The binder, a 64-residue minibinder, covered a patch of β-strands and adjoining loops on a cupin from Bacteroidota, where exposed backbone lay among hydrophobic, polar and charged side chains. All structures and binding outcomes described here were computed, and none was measured.

Target sequence: MSKEKEPTQEVEYQKSKVFIVVEIIEYIPNSVLIKTIIKKSTGNVSAVSFDTGETLMEKISPFDTFIQVIDGKAEVLINDVSNHLDTGQSIIIPAHSRNTIKANVRFKMISTIIKSGYEEVS

Starting binder sequence: QNYSNVKKLILPLTEDTDMEEIRRYFLNIAYQAPIIQQDGDDVKMILYVSEDVYEEAKKYLESV

Co-folded model of the target and the binder:
Amino acid sequence: MSKEKEPTQEVEYQKSKVFIVVEIIEYIPNSVLIKTIIKKSTGNVSAVSFDTGETLMEKISPFDTFIQVIDGKAEVLINDVSNHLDTGQSIIIPAHSRNTIKANVRFKMISTIIKSGYEEVS
Amino acid sequence: QNYSNVKKLILPLTEDTDMEEIRRYFLNIAYQAPIIQQDGDDVKMILYVSEDVYEEAKKYLESV
């Protein structure tokens, strides 16, 4: 019996299957869509889409956030400093910063957070 | 805007959910666009409102 039950993994994207990240997430009118790819206690990877004109204001995070724009253009404000990202560009939002993400035009990104994998008992 | 009193509301989405009606209700009371969170087959709408409208908004969501 090679198949095992994995009900706790249903929240993550299908493993061992090739996919194109920009194609697995769609734009939803007047919304921000967040689709989980990987979700662990030590971090997560998500695809995120913003419809044109939408803004995601976040509280100060205790973790660095790695942002990769994969479609369209994003504006990321970090401590009130504006950064414009085209498709293919990335930025690290520092832990403990005040940040805002704006969609002057609709865009998609990958968001990656690594919390801590080395503090657990090995 | 004061985010210190922001409350989070969660609405599981089904095929019967009228998302445009819900968006219209929250247009003037939500702090940001609705967030649609998709975890596999589990899809939910996340809405952030002020503490002073939270109970009324929560009751509204229970009726949808």
């Amino acid at each position: 019996m090679s198949k095992e039950k994995e009900p706790t993994q249903e929240v993550e994207y299908q493993k061992s299957k090739v996919f194109i990240v920009v194609e697995i997430i769609e734009y939803i009118p007047n919304s921000v869509l967040i689709k989980t790819i990987i979700k662990k206690s030590t971090g997560n990877v998500s695809a995120v889409s913003f419809d044109t004109g939408e803004t995601l204001m976040e509280k100060i995070s205790p973790f660095d956030t790695f942002i990769q724009v994969i479609d369209g253009k994003a504006e990321v404000l970090i401590n009130d400093v504006s950064n414009h990202l085209d498709t293919g560009q990335s930025i690290i939002i520092p832990a403990h910063s005040r940040n805002t993400i704006k969609a002057n035009v609709r865009f998609k990104m990958i968001s990656t957070i690594i919390k801590s994998g080395y503090e657990e008992v090995s | 805007q004061n985010y210190s009193n922001v409350k989070k509301l969660i609405l599981p989405l089904t095929e019967d959910t009228d998302m445009e009606e819900i968006r219209r209700y929250f247009l003037n009371i939500a702090y940001q666009a609705p967030i649609i969170q998709q975890d596999g087959d589990d899809v939910k709408m996340i809405l952030y409102v002020s503490e002073d409208v939270y109970e009324e908004a929560k009751k509204y969501l229970e009726s949808v």

At the start, the binder's second strand paired with the target strand running from Val32 to Thr36, and its first helix reached the target loop from Pro29 to Ser31. Each step mutated the running best, initially this starting binder.

## Step 1: Asp39→Glu

The Asp39→Glu variant was predicted to bind about as tightly as the running best. The longer side chain stayed against target Val11 and traded a hydrogen bond with target Thr36 for a salt bridge with target Lys39. Contacts elsewhere were both gained and lost, perhaps cancelling out, and the mutation was not kept.

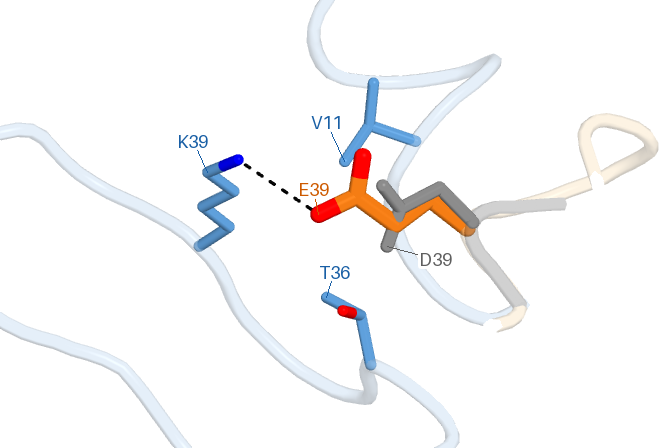
Asp39→Glu beside target Val11, Thr36 and Lys39, with the old side chain gray, the new one orange and target residues blue. Each close-up shows one of several predicted models, with close polar atoms joined by dashes; the text follows the consensus of the predictions, so the two can differ.

## Step 2: Leu27→Arg + Gln38→Glu + Asp39→Glu + Asp52→Glu

With Leu27→Arg + Gln38→Glu + Asp39→Glu + Asp52→Glu, predicted affinity improved, and the variant became the running best. On the binder's second strand, Glu38 and Glu39 formed salt bridges with target Lys35 and Lys39, respectively. Glu38 also gained contact with target Leu33, although it approached the like-charged target Glu26. Helical positions 27 and 52 had no persistent target contact before or after. Charge pairing plausibly helped, but this step isolated no single mutation.

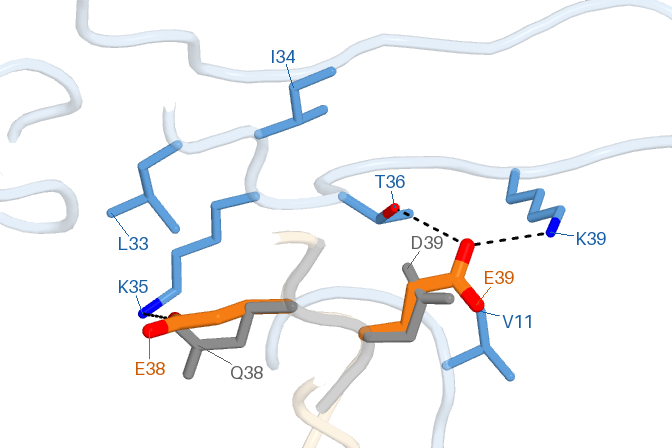
Gln38→Glu + Asp39→Glu near target Val11, Leu33, Lys35, Thr36 and Lys39.

## Step 3: Gln1→Ile + Ile35→Gln + Glu39→Asp + Asp42→Leu

Against the target, Gln1→Ile + Ile35→Gln + Glu39→Asp + Asp42→Leu was predicted to perform far worse than the running best and was dropped. Binder Ile35 had rested against target Ile34 and Leu56, whereas glutamine reached only Leu56. Binder Asp39 lacked the salt bridge, and positions 1 and 42 stayed off the interface. A polar group on a hydrophobic patch was a likely, though unproven, cause.

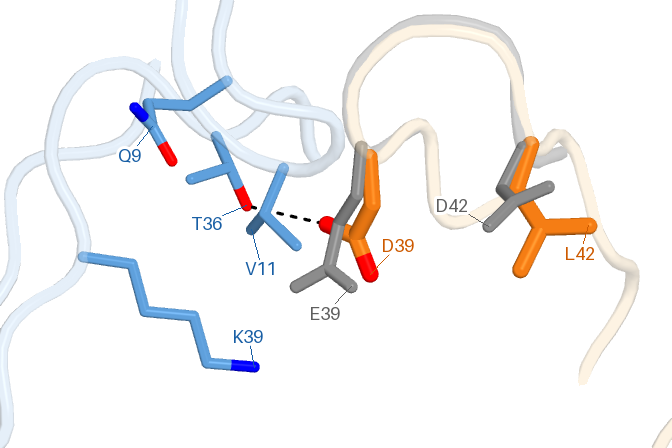
Glu39→Asp + Asp42→Leu with target Gln9, Val11, Thr36 and Lys39.

## Step 4: Glu21→Ala

Benchmarked against the running best, Glu21→Ala ranked about equally for predicted binding and was not adopted. Neither residue at this first-helix position engaged the target. Binder Tyr3 gained contact with target Lys59, without evident benefit.

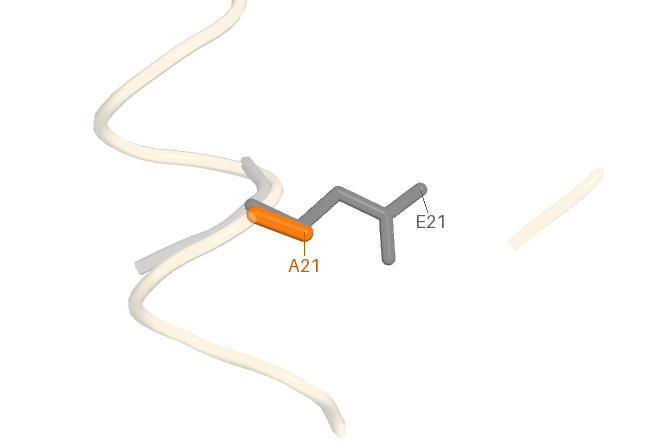
Glu21→Ala, with no target residue close enough to be drawn.

## Step 5: Glu38→Gln

Glu38→Gln made the binder less sticky toward the target in the model, so glutamate stayed. The neutral amide preserved the backbone pairing but gave up the salt bridge to target Lys35 and the contact with target Leu33. Losing both with nothing in return probably explained the decline.

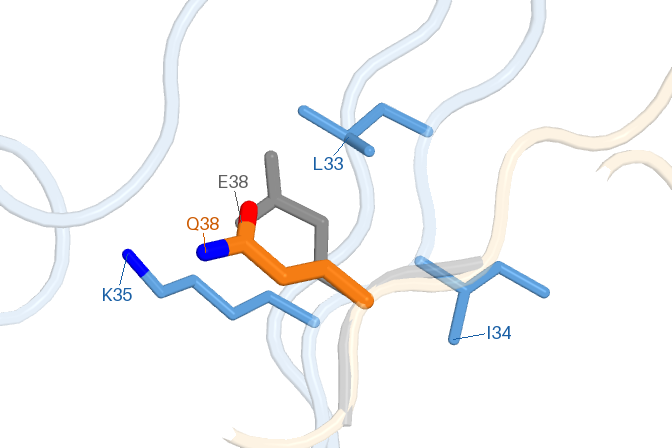
Glu38→Gln beside target Leu33, Ile34 and Lys35.

## Step 6: Arg23→Ile

The Arg23→Ile variant was predicted to bind more tightly and became the running best. From the first helix, arginine had hydrogen-bonded to target Ser31 and the backbone of target Pro29, whereas isoleucine only grazed that loop. Binder Ala33, however, gained a backbone hydrogen bond with target Thr55. The smaller side chain may have let the binder settle more favorably.

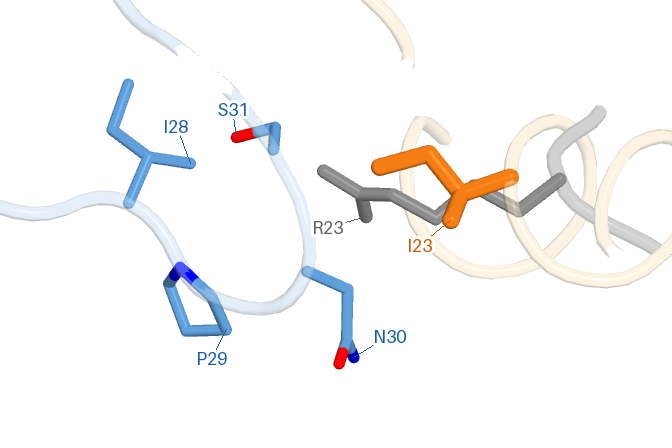
Arg23→Ile beside target Ile28, Pro29, Asn30 and Ser31.

## Step 7: Tyr31→Met + Ala33→Asn + Gln37→Ile + Glu39→Tyr

With Tyr31→Met + Ala33→Asn + Gln37→Ile + Glu39→Tyr, predicted affinity worsened sharply, and the set was discarded. Binder Tyr31 had touched target Met57, Ala33 had nestled against target Val32 and Glu54, Gln37 had brushed target Ile34, and Glu39 had paired with target Lys39. The variant could not be placed reliably, so its contacts could not identify a cause.

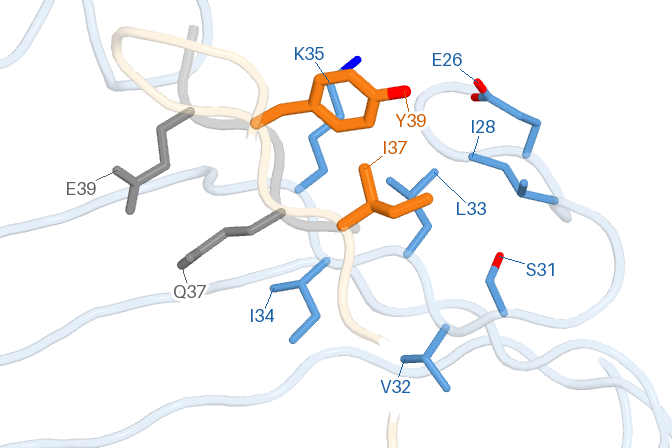
Gln37→Ile + Glu39→Tyr, laid onto the earlier design's pose, with target Glu26, Ile28 and Ser31 through Lys35.

## Step 8: Glu20→Gln

The Glu20→Gln variant performed better than the running best in predicted binding and replaced it. Glutamate on the first helix had made no lasting contact. Glutamine lay against target Pro29 and hydrogen-bonded to its backbone and to target Asn30. An amide can donate hydrogen bonds where a carboxylate cannot, which probably suited this loop.

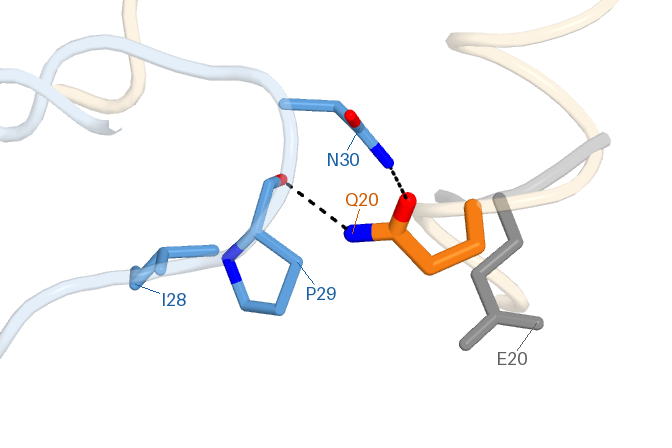
Glu20→Gln beside target Ile28, Pro29 and Asn30.

## Step 9: Ala33→Gly

Compared with the running best, Ala33→Gly ranked far lower for predicted binding and was rejected. This loop alanine had fitted against target Val32 and Glu54 while its backbone bonded to target Thr55. The glycine variant had no dependable bound position. Removing the methyl group may have both cost packing and loosened the loop.

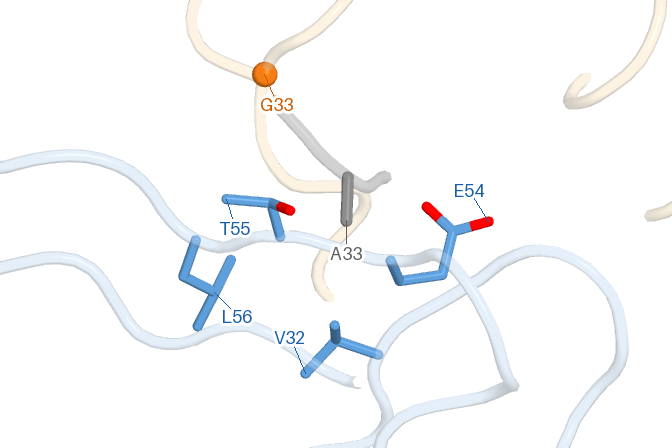
Ala33→Gly, laid onto the earlier design's pose, with target Val32, Glu54, Thr55 and Leu56.

## Step 10: Tyr3→Lys + Gln32→Leu + Glu38→Ile + Asp41→Tyr

Tyr3→Lys + Gln32→Leu + Glu38→Ile + Asp41→Tyr left the modelled binder far less sticky and was not kept. Position 3 lost its hold on target Met57 through Lys59, position 32 its hydrogen bond to target Met57, and position 38 its salt bridge. Position 41 still only skimmed target Glu10. Binder Gln20 and Ala33 also lost contacts, so the penalty could not be assigned to one mutation.

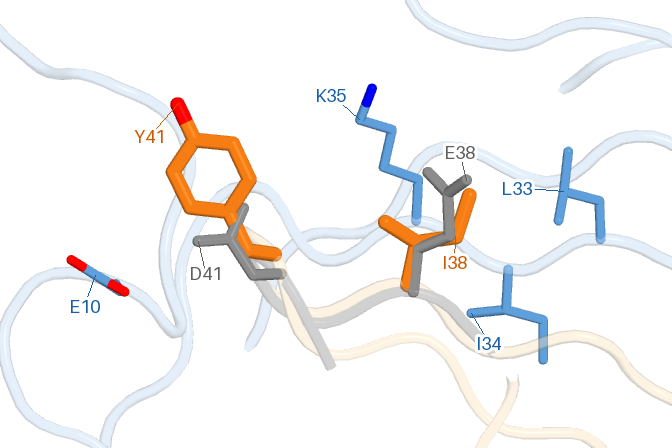
Glu38→Ile + Asp41→Tyr with target Glu10, Leu33, Ile34 and Lys35.

## Step 11: Arg27→His

The Arg27→His variant was predicted to bind less tightly than the running best, so arginine remained. By now, binder Arg27 formed a salt bridge with target Glu54 and a hydrogen bond to the backbone of target Asn30. Histidine reached both, but an ordinary hydrogen bond replaced the salt bridge, and binder Gln20 lost its bond to Asn30. The missing positive charge probably mattered.

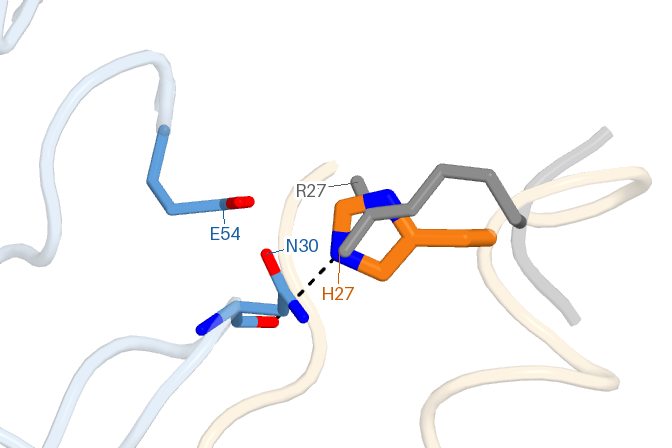
Arg27→His beside target Asn30 and Glu54.

## Step 12: Glu39→Asp

With Glu39→Asp, predicted affinity was roughly maintained, and the running best stood. Aspartate lost packing against target Thr36 but kept the hydrogen bond to it and the salt bridge with target Lys39. Binder Gln37 regained contacts with target Ile34 and Thr36. As in step 1, either acid seemed adequate.

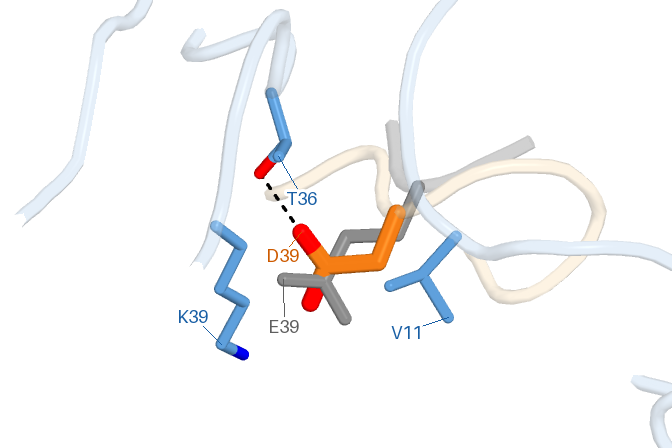
Glu39→Asp beside target Val11, Thr36 and Lys39.

## Step 13: Gln20→His + Tyr31→Arg + Ile36→Pro + Tyr48→Phe

Against the target, Gln20→His + Tyr31→Arg + Ile36→Pro + Tyr48→Phe was computed to perform far worse and was dropped. No trustworthy complex emerged. Binder Ile36 had contacted target Ile28 and Leu33 and paired its backbone with target Val32 and Ile34. Proline lacks a backbone NH and could have broken that pairing, although replacing the loop-binding Gln20 or the more peripheral tyrosines may also have contributed.

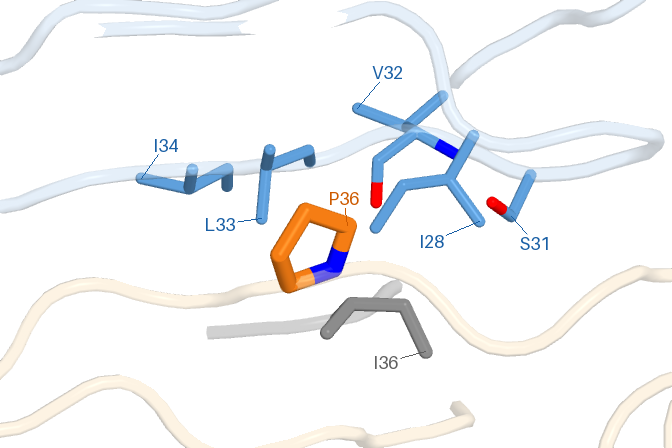
Ile36→Pro, laid onto the earlier design's pose, with target Ile28 and Ser31 through Ile34.

## Step 14: Gln32→Asp

Benchmarked against the running best, Gln32→Asp ranked about equally for predicted binding and was not adopted. This loop position kept its contact with target Leu56 and its hydrogen bond to the backbone of target Met57. Added packing against Met57 and a salt bridge with target Lys59 brought no clear gain, possibly because of the cost of desolvating the charges.

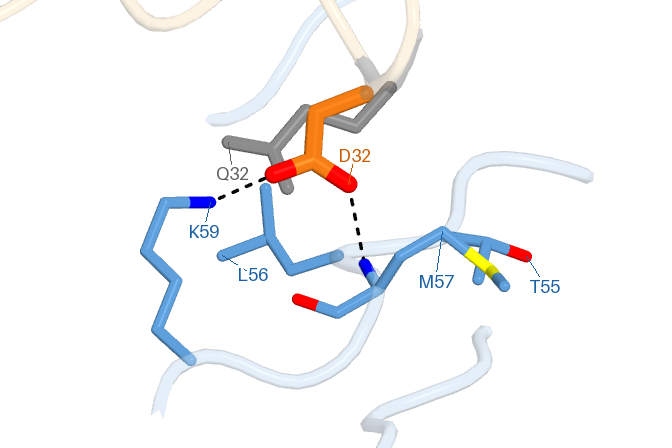
Gln32→Asp beside target Thr55, Leu56, Met57 and Lys59.

## Step 15: Tyr31→Trp

Tyr31→Trp left the modelled binder about as sticky as before, and tyrosine was retained. From the binder's loop, the larger ring rested on target Met57, which tyrosine had scarcely reached. Extra contact there apparently added little.

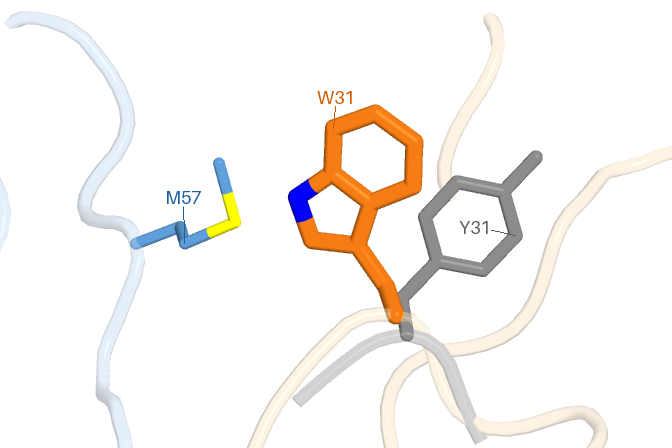
Tyr31→Trp beside target Met57.

## Step 16: Gln37→Leu

The Gln37→Leu variant was predicted to bind far less tightly and was rejected. This second-strand glutamine had only brushed target Ile34, yet the leucine variant could not be positioned with confidence. The contacts did not explain so large a loss.

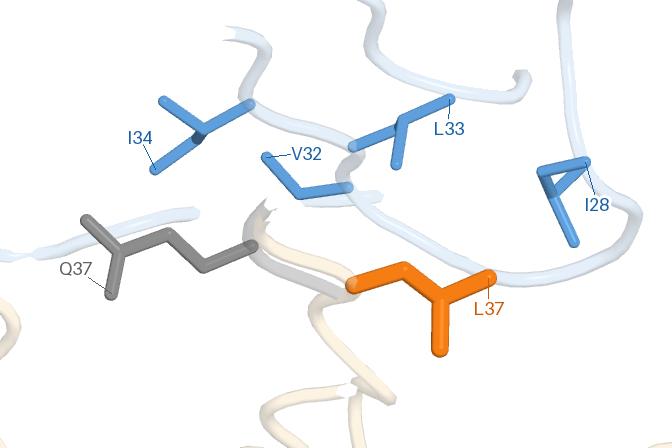
Gln37→Leu with target Ile28, Val32, Leu33 and Ile34.

## Step 17: Glu38→Leu

With Glu38→Leu, predicted affinity held about level, and glutamate stayed. Leucine kept the backbone pairing and lay against target Leu33 and Lys35, while binder Glu39 lost packing against target Thr36. Hydrophobic contact may have offset the lost salt bridge, as glutamine in step 5 had not.

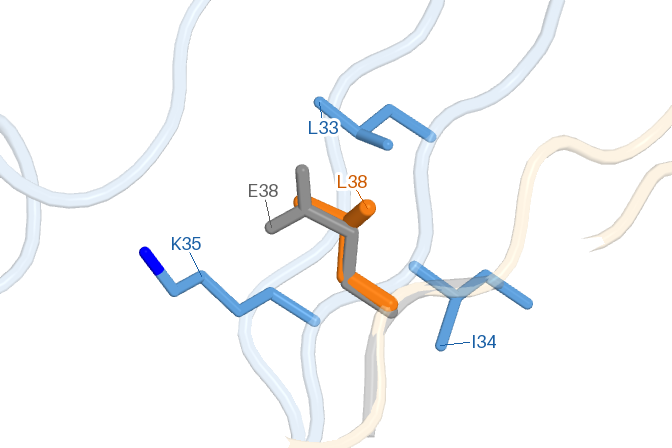
Glu38→Leu beside target Leu33, Ile34 and Lys35.

## Step 18: Tyr3→Leu + Gln20→Lys + Glu39→Arg + Asp41→Gly

The Tyr3→Leu + Gln20→Lys + Glu39→Arg + Asp41→Gly variant performed far worse in predicted binding and was discarded. It replaced binder Tyr3 and Gln20, which had held target loops, and reversed the charge facing target Lys39. Repulsion was plausible, but with several mutations and no reliable bound structure, the cause remained open.

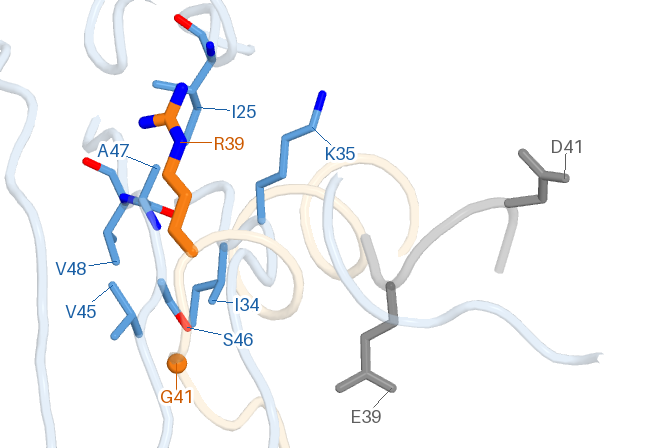
Glu39→Arg + Asp41→Gly, laid onto the earlier design's pose, with target Ile25, Ile34, Lys35 and Val45 through Val48.

## The best design and the target's preferences

The best design came from step 8 and ranked far above the start in predicted binding. It carried Glu20→Gln + Arg23→Ile + Leu27→Arg + Gln38→Glu + Asp39→Glu + Asp52→Glu, and its interface was modelled with confidence.

Final binder sequence: QNYSNVKKLILPLTEDTDMQEIIRYFRNIAYQAPIIQEEGDDVKMILYVSEEVYEEAKKYLESV

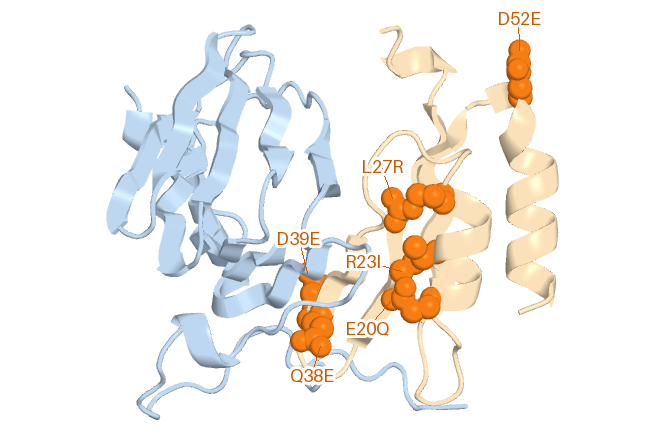
The whole final complex, with the target pale blue, the binder pale orange and side chains that differ from the start as orange spheres.

The predictions favored backbone pairing of binder Pro34, Ile36 and Glu38 with target Val32 through Thr36, while binder Ile35 and Ile36 covered hydrophobic surface. Along that stretch of the binder, they favored alanine at 33, glutamine at 37, glutamate or leucine at 38, and either acid at 39. On the first helix, they preferred an amide at 20 for the target's Pro29–Asn30 loop, isoleucine over arginine at 23, and arginine at 27 opposite target Glu54. Binder Tyr3 and Gln32 held the region around target Met57, where extra contacts from positions 31 and 32 brought no clear gain.

The predictions disfavored glycine at 33 and leucine at 37 strongly, and histidine at 27 and glutamine at 38 less severely. A polar residue at 35, proline at 36 and a positive charge at 39 also looked risky, though each was tested only alongside other mutations.